# Editing an antibody Fv against D-ribose pyranase

The target is D-ribose pyranase from Pseudomonas fluorescens: MKKTPLLNVALSRLIASLGHGDVVVIGDAGLPVPPGVELIDLALTHGVPDFVSTLKVVLSEMQVESHALAKEIFDKQPTALSTLDELNDEGSLGRRDLLSHEQFKVLSRQARAIVRTGECQPYCNIVLVAGVTF

The starting Fv, numbered sequentially along each chain: VH: QVQLVQSGAEVKKPGASVKVSCKASGYTADLRHLNWMRQAPGQGLEWMGWISSLINKTKYADKFQGRVTFTLDTSISTAYMELSRLRSDDTAVYYCARRITFRSQPKEYWGQGTLVTVSS VL: DVVMTQSPLSLPVTLGQPASISCRSSQSLVQSDGVNRLHWYLQKPGQSPQLLIYKASNRFSGVPDRFSGSGSGTDFTLKISRVEAEDVGVYYCMQVLYLPRTFGQGTKLEIK

Predicted complex (target, then binder):
Amino acid sequence: MKKTPLLNVALSRLIASLGHGDVVVIGDAGLPVPPGVELIDLALTHGVPDFVSTLKVVLSEMQVESHALAKEIFDKQPTALSTLDELNDEGSLGRRDLLSHEQFKVLSRQARAIVRTGECQPYCNIVLVAGVTF
Amino acid sequence: QVQLVQSGAEVKKPGASVKVSCKASGYTADLRHLNWMRQAPGQGLEWMGWISSLINKTKYADKFQGRVTFTLDTSISTAYMELSRLRSDDTAVYYCARRITFRSQPKEYWGQGTLVTVSS
Amino acid sequence: DVVMTQSPLSLPVTLGQPASISCRSSQSLVQSDGVNRLHWYLQKPGQSPQLLIYKASNRFSGVPDRFSGSGSGTDFTLKISRVEAEDVGVYYCMQVLYLPRTFGQGTKLEIK
């Protein structure tokens, strides 16, 4: 059994296979999944798993050089925003890029995978760009 | 109110190790990201790294990689910094610090500092 | 590592007069959100550092309004409009955009 908090087999395989610059998206339950992009569907029911819990587990094993958010998140103020800002302030998310929601969806087409959560609050979506481990 | 209380001053010989503790007091003393800094006598501040209970991760500044270890004991709200293979230029005051955001306002707490003297 | 350069390193000031401290970063500290990830600290004699200004221009709770921060990108300034005796100590800027987090060398403010 793995000693880390990440138990999900598909996520473990994804993270172990990431190269520098690869894109992973963690999204709310409503985020569209572009054709041809792998979906890792964790959504069980409303709010389960939530966005923040999923993000923390991914960050425990993934090196991140940059992230992107839809700028609309700052207008809607979901509860996840305070944790996103704390992680950013401590350097755990790398450089921050803000996009319109439409630009965010365009970027998501480049993802190695989209990880869908049960999160119901709006704009709880993040693009993570893999950094180097050395 | 959160306080960070550090262990007392230490005198060590070159080649030894030192372990500095940092205990958070208060009912909600979650350590989240706890940062370690040091300050050599008469010198400026230097960031050593952090340990995060939030994402179960540590980050060390490259200068200290391989010599420093951060640990947490969450049952007693205490963080530890262990520095090995001490040299005379490791003589410094070592600080722990954490920052949280509450109602869009930062709260920042520093320990009182721990003097570590490395002398032959 | 991002190099933070403060000027001056020693700042003797007459009580009641203004003071200005410069901090330059080897890399831009602003990102697409418009936020400059630079903080200012004061370390009074015998004390731990204390936060003074966060994100370039925001005064921390309890900091007098005679302290102000300005600047963007690579160039930042801390100003004290009228220096008081309690302002004596060493001022540090710190960048918090990149890891490792790095400090300026410090500016020692003292009363003439």

All structures and outcomes here are computed predictions, and none has been tested by experiment.

## Light Gln31 to Tyr

Is this binder improved by changing light Gln31 to Tyr? It appears not; predicted binding worsens greatly. In CDR-L1, Gln31 rests against target Arg95. The mutant cannot be placed reliably on the target, so a poor fit for the bulky ring is only a guess. The starting design remains the template, the best design so far, on which the next mutant is built.

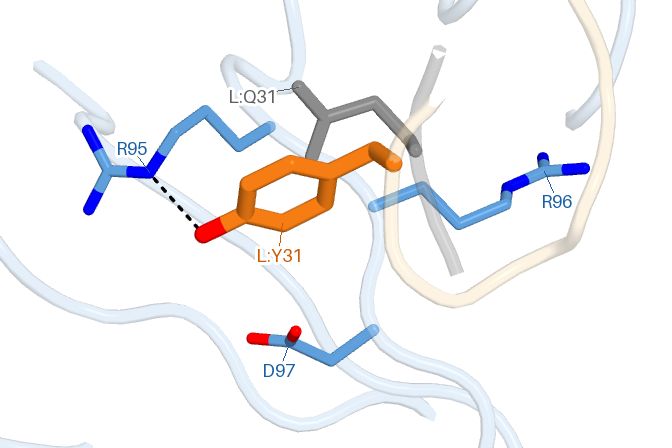
Light Gln31 to Tyr, with the old side chain gray, the new one orange, and target Arg95, Arg96 and Asp97 blue. Here and below, any dashes link polar atoms that lie close in one sampled model; the description keeps to bonds found in a majority of the models.

## Light Leu99 to Arg

Could light Leu99 to Arg boost affinity? No, predicted binding stays about level. Leu99, in CDR-L3, only grazes target Glu90 and Gly91. Arginine lies against Gly91 and hydrogen bonds to the Glu90 backbone, but heavy Trp50 loses its own bond to that backbone, and heavy His33 switches its bond from target Ser92 to Glu90. Gains and losses may cancel, and the template is unchanged.

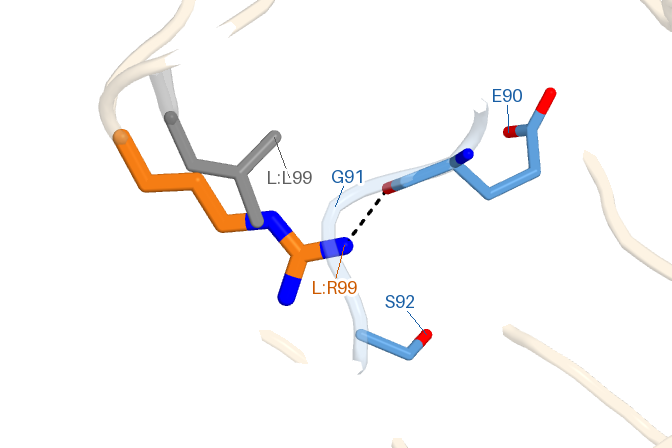
Light Leu99 to Arg beside target Glu90, Gly91 and Ser92.

## Light Leu99 to Phe

How does light Leu99 to Phe change binding? It is predicted to boost it. The ring settles on target Gly91, while light Arg101 trades its salt bridge with target Glu90 for a bond to that residue's backbone. Glycine leaves its backbone exposed, and a flat ring plausibly covers it better than leucine or arginine does. Phe99 enters the template.

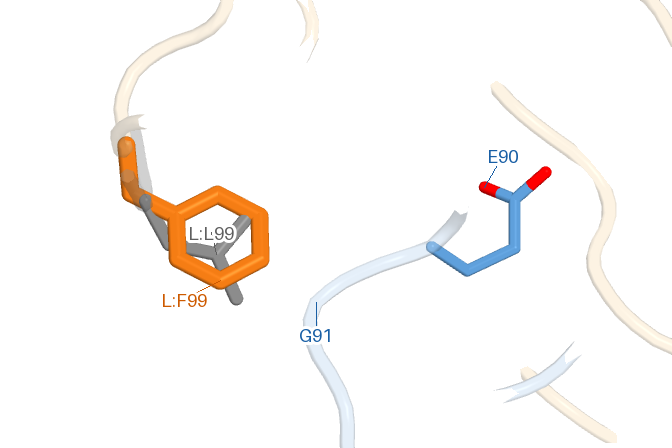
Light Leu99 to Phe beside target Glu90 and Gly91.

## Heavy Thr101 to Val

Does heavy Thr101 to Val impair binding? No, it improves modelled binding. Thr101, in CDR-H3, skims target Ser82, Glu86 and Asp89. Valine packs against Glu86 and bonds to it through its own backbone, although light Ser32 loses a bond to the target Leu98 backbone. Replacing a hydroxyl with a methyl keeps the branched shape and may seat the loop better against this helix. Val101 is kept.

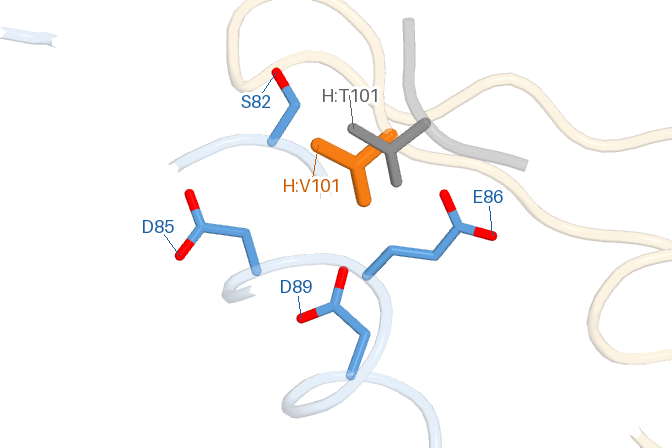
Heavy Thr101 to Val with target Ser82, Asp85, Glu86 and Asp89.

## Heavy Val101 to Arg

What would you expect heavy Val101 to Arg to do to binding strength? The prediction is a slight weakening. Arginine still leans on target Glu86 and adds a salt bridge to target Asp89, but the backbone bond to Glu86 disappears. Even on an acidic helix, a new charge pair may not repay the cost of immobilizing a long side chain. The template retains valine.

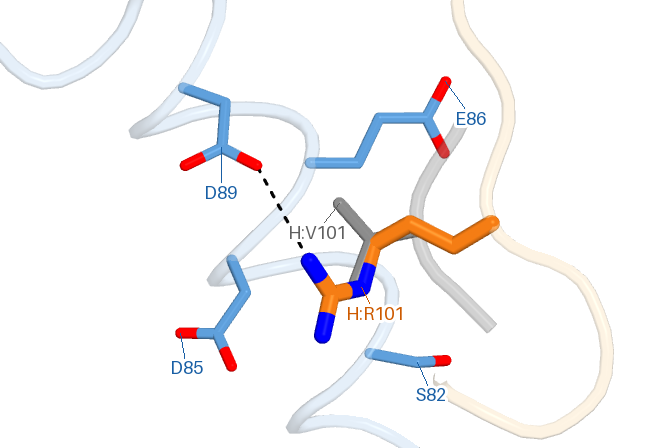
Heavy Val101 to Arg with target Ser82, Asp85, Glu86 and Asp89.

## Heavy Ile55 to Gln

Does heavy Ile55 to Gln improve complementarity at the interface? No, computed binding is far worse. Ile55, in CDR-H2, nestles against target Lys56 and Leu59. Glutamine lies against target Ser92 instead, and heavy Asn35 and Trp50 lose their bonds to target Glu90. A polar amide probably suits the leucine and the lysine's hydrocarbon stem poorly, letting the binder shift. Ile55 stays.

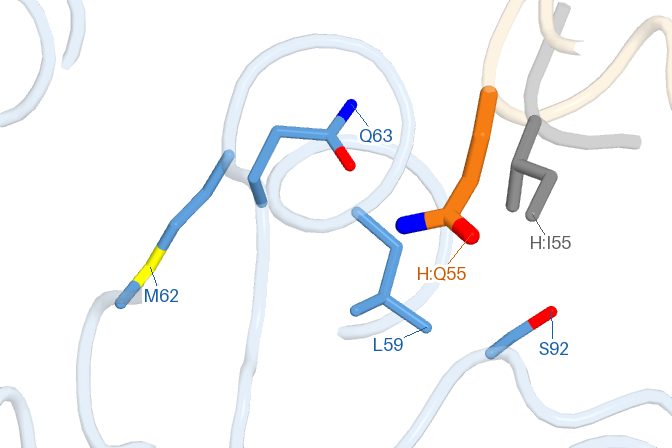
Heavy Ile55 to Gln, with the old binder overlaid on the new pose, near target Leu59, Met62, Gln63 and Ser92.

## Light Val30 to Leu, Val96 to Thr and Arg101 to Phe

Is the binder improved by combining light Val30 to Leu, Val96 to Thr and Arg101 to Phe? It appears not; predicted binding falls sharply. Position 30 has no stable target contact either way, and position 96 just brushes target Asp89 in both. Arg101, in CDR-L3, bonds to the backbones of target Asp89 and Glu90, which a phenyl ring cannot do. Heavy Arg32 also loses its salt bridge to target Glu86. No single edit can be blamed from this mutant, and none is kept.

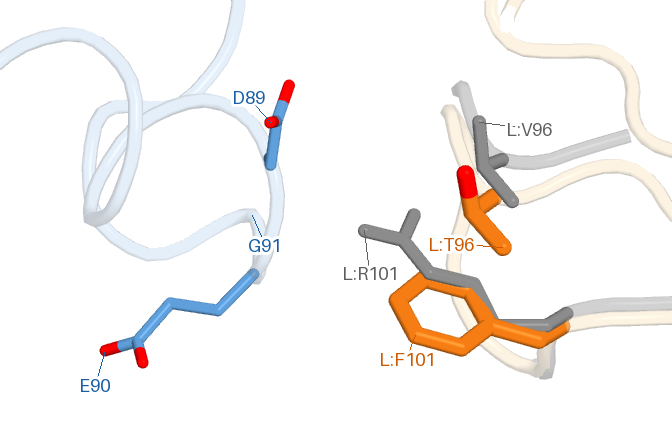
Light Arg101 to Phe and Val96 to Thr near target Asp89, Glu90 and Gly91.

## Light Arg101 to Phe

Could light Arg101 to Phe alone boost affinity? No, it is expected to reduce it. Arginine's bonds to the target backbone give way to glancing contact with Glu90 and Gly91. Heavy His33 and Ser52 gain bonds to target Glu90, but heavy Asn35 loses its own, and His33 releases target Ser92. The lost bonds plausibly outweigh the new ones. The drop is smaller than the previous mutant's, suggesting that its other two edits together add harm. The template stands.

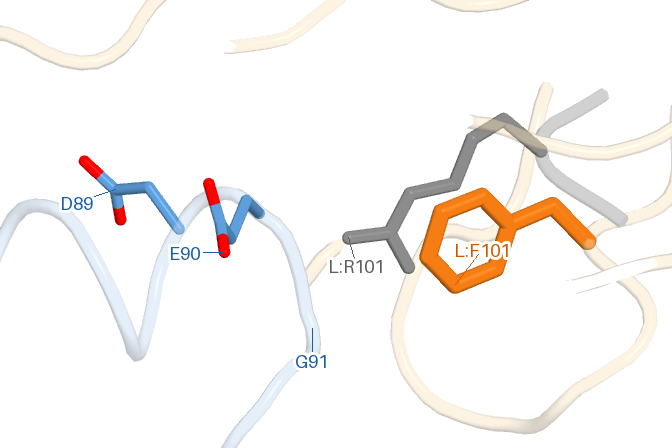
Light Arg101 to Phe near target Asp89, Glu90 and Gly91.

## Heavy Leu34 to Ile, light Ser32 to Gly and light Arg101 to Phe

How do heavy Leu34 to Ile, light Ser32 to Gly and light Arg101 to Phe change binding? They leave predicted binding about as it is. Heavy position 34 makes no lasting target contact, and Phe101 again forfeits arginine's bonds. In CDR-L1, Ser32 bonds to the target Arg96 backbone, and Gly32 does so backbone to backbone. Heavy Leu54 also gains packing against target Glu86 and Leu87. The two added edits together offset Phe101, perhaps through glycine's flexibility, but the template does not change.

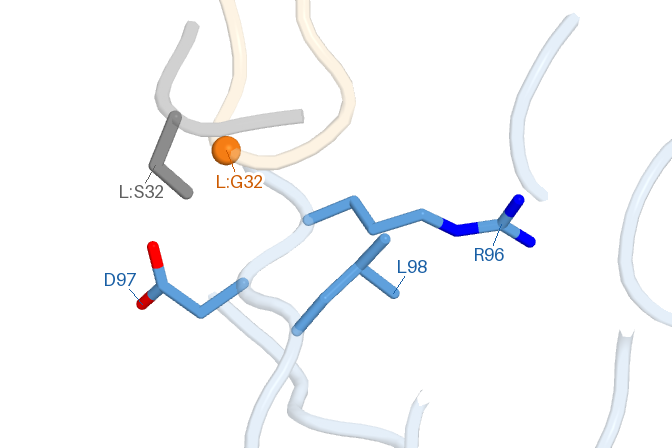
Light Ser32 to Gly beside target Arg96, Asp97 and Leu98.

## Heavy Leu34 to Ile, heavy Leu54 to Phe and light Arg101 to Phe

Do heavy Leu34 to Ile, heavy Leu54 to Phe and light Arg101 to Phe impair binding? Yes, modelled binding is slightly impaired. In CDR-H2, Leu54 meets target Lys56, whereas Phe54 also reaches target Val52, Thr83 and Leu87. Ile34 has no steady contact, and Phe101 again lacks arginine's bonds. The wider packing may recover part of that loss, though Phe54 is not tested alone. These edits are set aside.

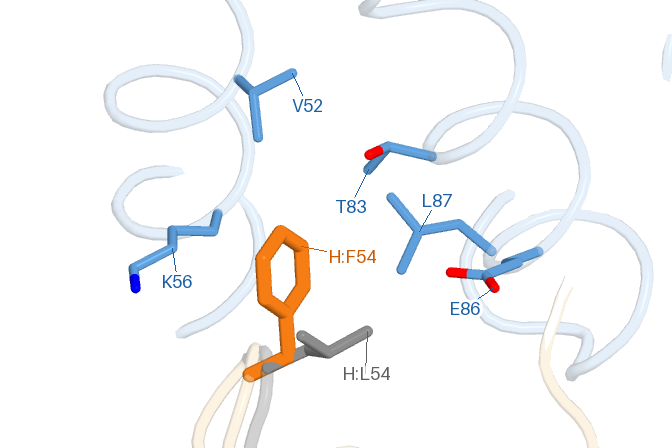
Heavy Leu54 to Phe among target Val52, Lys56, Thr83, Glu86 and Leu87.

## Light Ser32 to Gly, Val96 to Thr and Arg101 to Phe

What would you expect from light Ser32 to Gly, Val96 to Thr and Arg101 to Phe together? Slightly stronger binding is predicted. Gly32 again pairs backbones with target Arg96, Thr96 loses valine's faint contact with target Asp89, and Phe101 only skims target Glu90 and Gly91. Heavy Ser52 replaces heavy Asn35 in bonding to Glu90, and heavy Leu54 gains target Glu86 and Leu87.

The two Phe101 mutants that fare best share Gly32, which hints that it helps the loop fit the target strand, but neither isolates it. All three edits join the template.

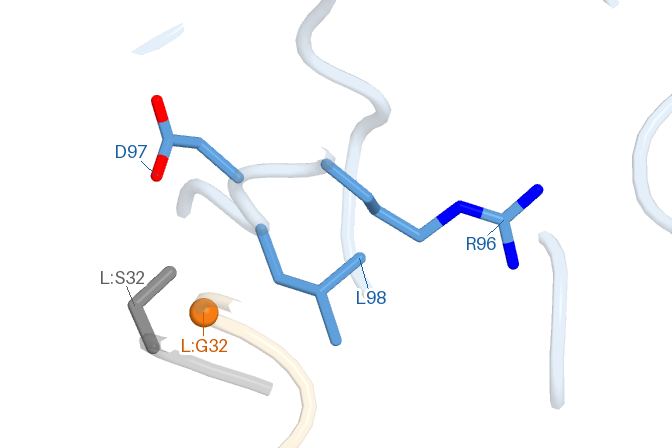
Light Ser32 to Gly with target Arg96, Asp97 and Leu98.

## Heavy Ile55 to Ser, heavy Val101 to Asp and light Gln31 to Met

Do heavy Ile55 to Ser, heavy Val101 to Asp and light Gln31 to Met improve complementarity? No, computed binding is much worse. In the template, Ile55 covers target Lys56 and Leu59, Val101 now rests on target Asp89, and Gln31 lies along target Arg96 and bonds to its backbone. The mutant has no trustworthy placement. Serine removes hydrophobic bulk, aspartate brings negative charge toward an acidic helix, and methionine lacks the amide, so any of them could contribute. None is carried forward.

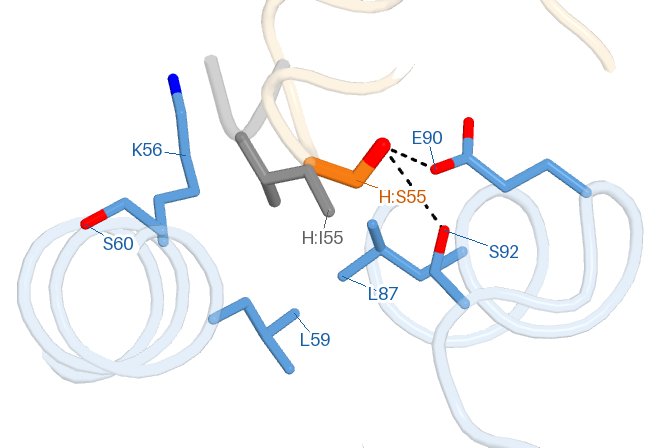
Heavy Ile55 to Ser with target Lys56, Leu59, Ser60, Leu87, Glu90 and Ser92.

## Heavy Lys57 to Leu

Is the binder improved by heavy Lys57 to Leu? It appears not; predicted binding worsens. Lys57, in CDR-H2, donates hydrogen bonds to the backbones of target Leu59 and Met62, where a helix runs into a loop. Leucine's side chain has no donor and merely brushes target Leu59 and Ser60. Light Asp33 also loses its salt bridge to target Arg96. These polar losses probably explain the result, and lysine stays.

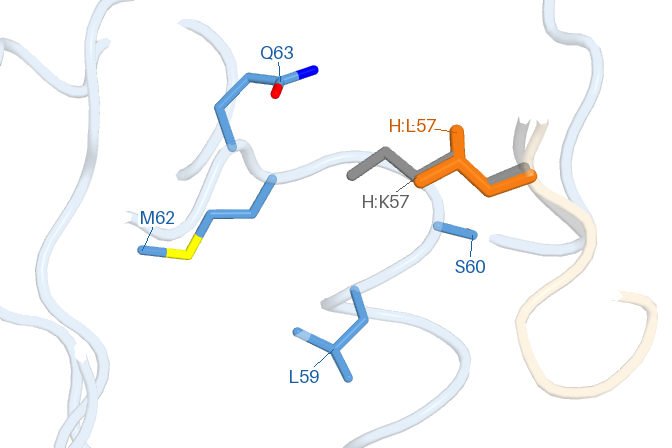
Heavy Lys57 to Leu near target Leu59, Ser60, Met62 and Gln63.

## Light Arg37 to Leu

Could light Arg37 to Leu boost affinity? No, it is expected to stay roughly level. Arg37, in CDR-L1, bonds to target Asn88 and to the backbones of Asn88 and Asp89. Leucine keeps no stable contact, and the contacts do not explain why this costs so little. The template keeps arginine.

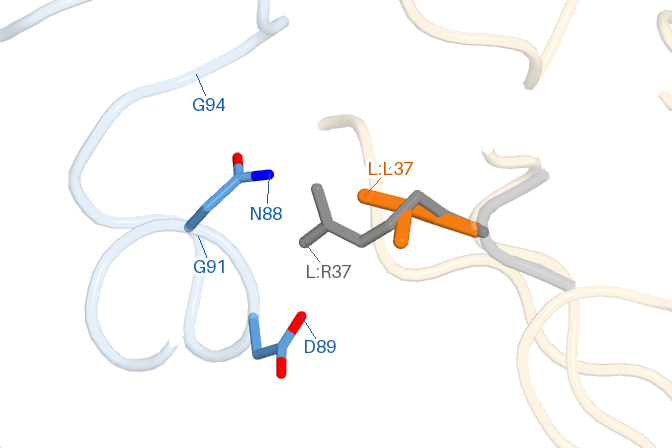
Light Arg37 to Leu near target Asn88, Asp89, Gly91 and Gly94.

## Heavy His33 to Lys

How does heavy His33 to Lys change binding? It erodes predicted binding. His33, in CDR-H1, sits against target Glu90. Lysine keeps that contact and forms a salt bridge with target Glu86, but neighboring heavy Arg32 loses its bridge to the same residue. The new charge seems to displace an existing partner for no net gain. His33 is retained.

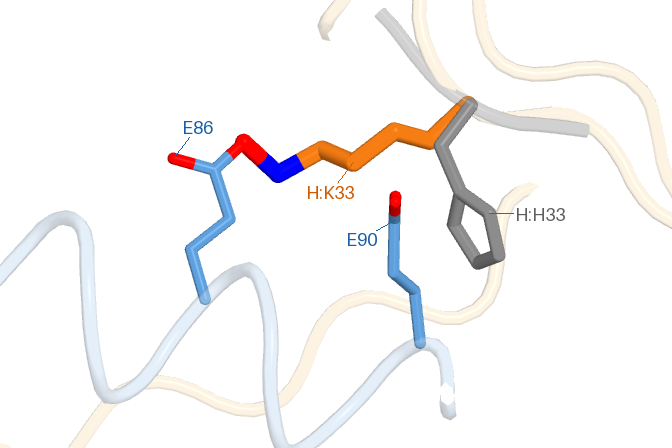
Heavy His33 to Lys beside target Glu86 and Glu90.

## What the target wants from a binder

The best design overall carries heavy Thr101 to Val with light Ser32 to Gly, Val96 to Thr, Leu99 to Phe and Arg101 to Phe. It is predicted to bind far better than the start, with a confidently modelled interface.

Its sequence: VH: QVQLVQSGAEVKKPGASVKVSCKASGYTADLRHLNWMRQAPGQGLEWMGWISSLINKTKYADKFQGRVTFTLDTSISTAYMELSRLRSDDTAVYYCARRIVFRSQPKEYWGQGTLVTVSS VL: DVVMTQSPLSLPVTLGQPASISCRSSQSLVQGDGVNRLHWYLQKPGQSPQLLIYKASNRFSGVPDRFSGSGSGTDFTLKISRVEAEDVGVYYCMQTLYFPFTFGQGTKLEIK

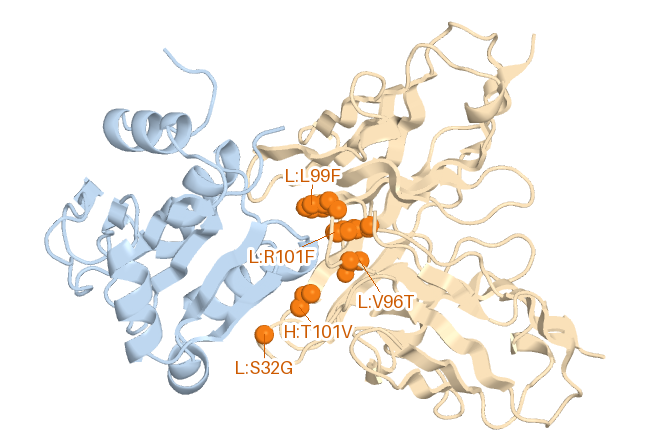
The final complex, with the target pale blue, the binder pale orange and the side chains that differ from the start as orange spheres.

Along target Glu86 to Gly91, the predictions favor a compact nonpolar valine at heavy 101 and an aromatic ring at light 99. Around them, heavy Arg32 and light Lys55 pair with target Glu86 and Asp89 respectively, while heavy His33, Trp50 and Ser52 hold target Glu90.

At the helix bearing target Lys56 and Leu59, they favor hydrophobic isoleucine at heavy 55 and a hydrogen bond donor, lysine, at heavy 57. Against the strand around target Arg96, they favor light Gln31, Gly32 and Asp33, although glycine's support comes only from combinations.

They argue against polar replacements at heavy 55, leucine at heavy 57, tyrosine at light 31 and phenylalanine at light 101 on its own. Nor do they reward simply adding positive charge opposite the acidic patch, which brings no predicted gain at light 99, heavy 101 or heavy 33.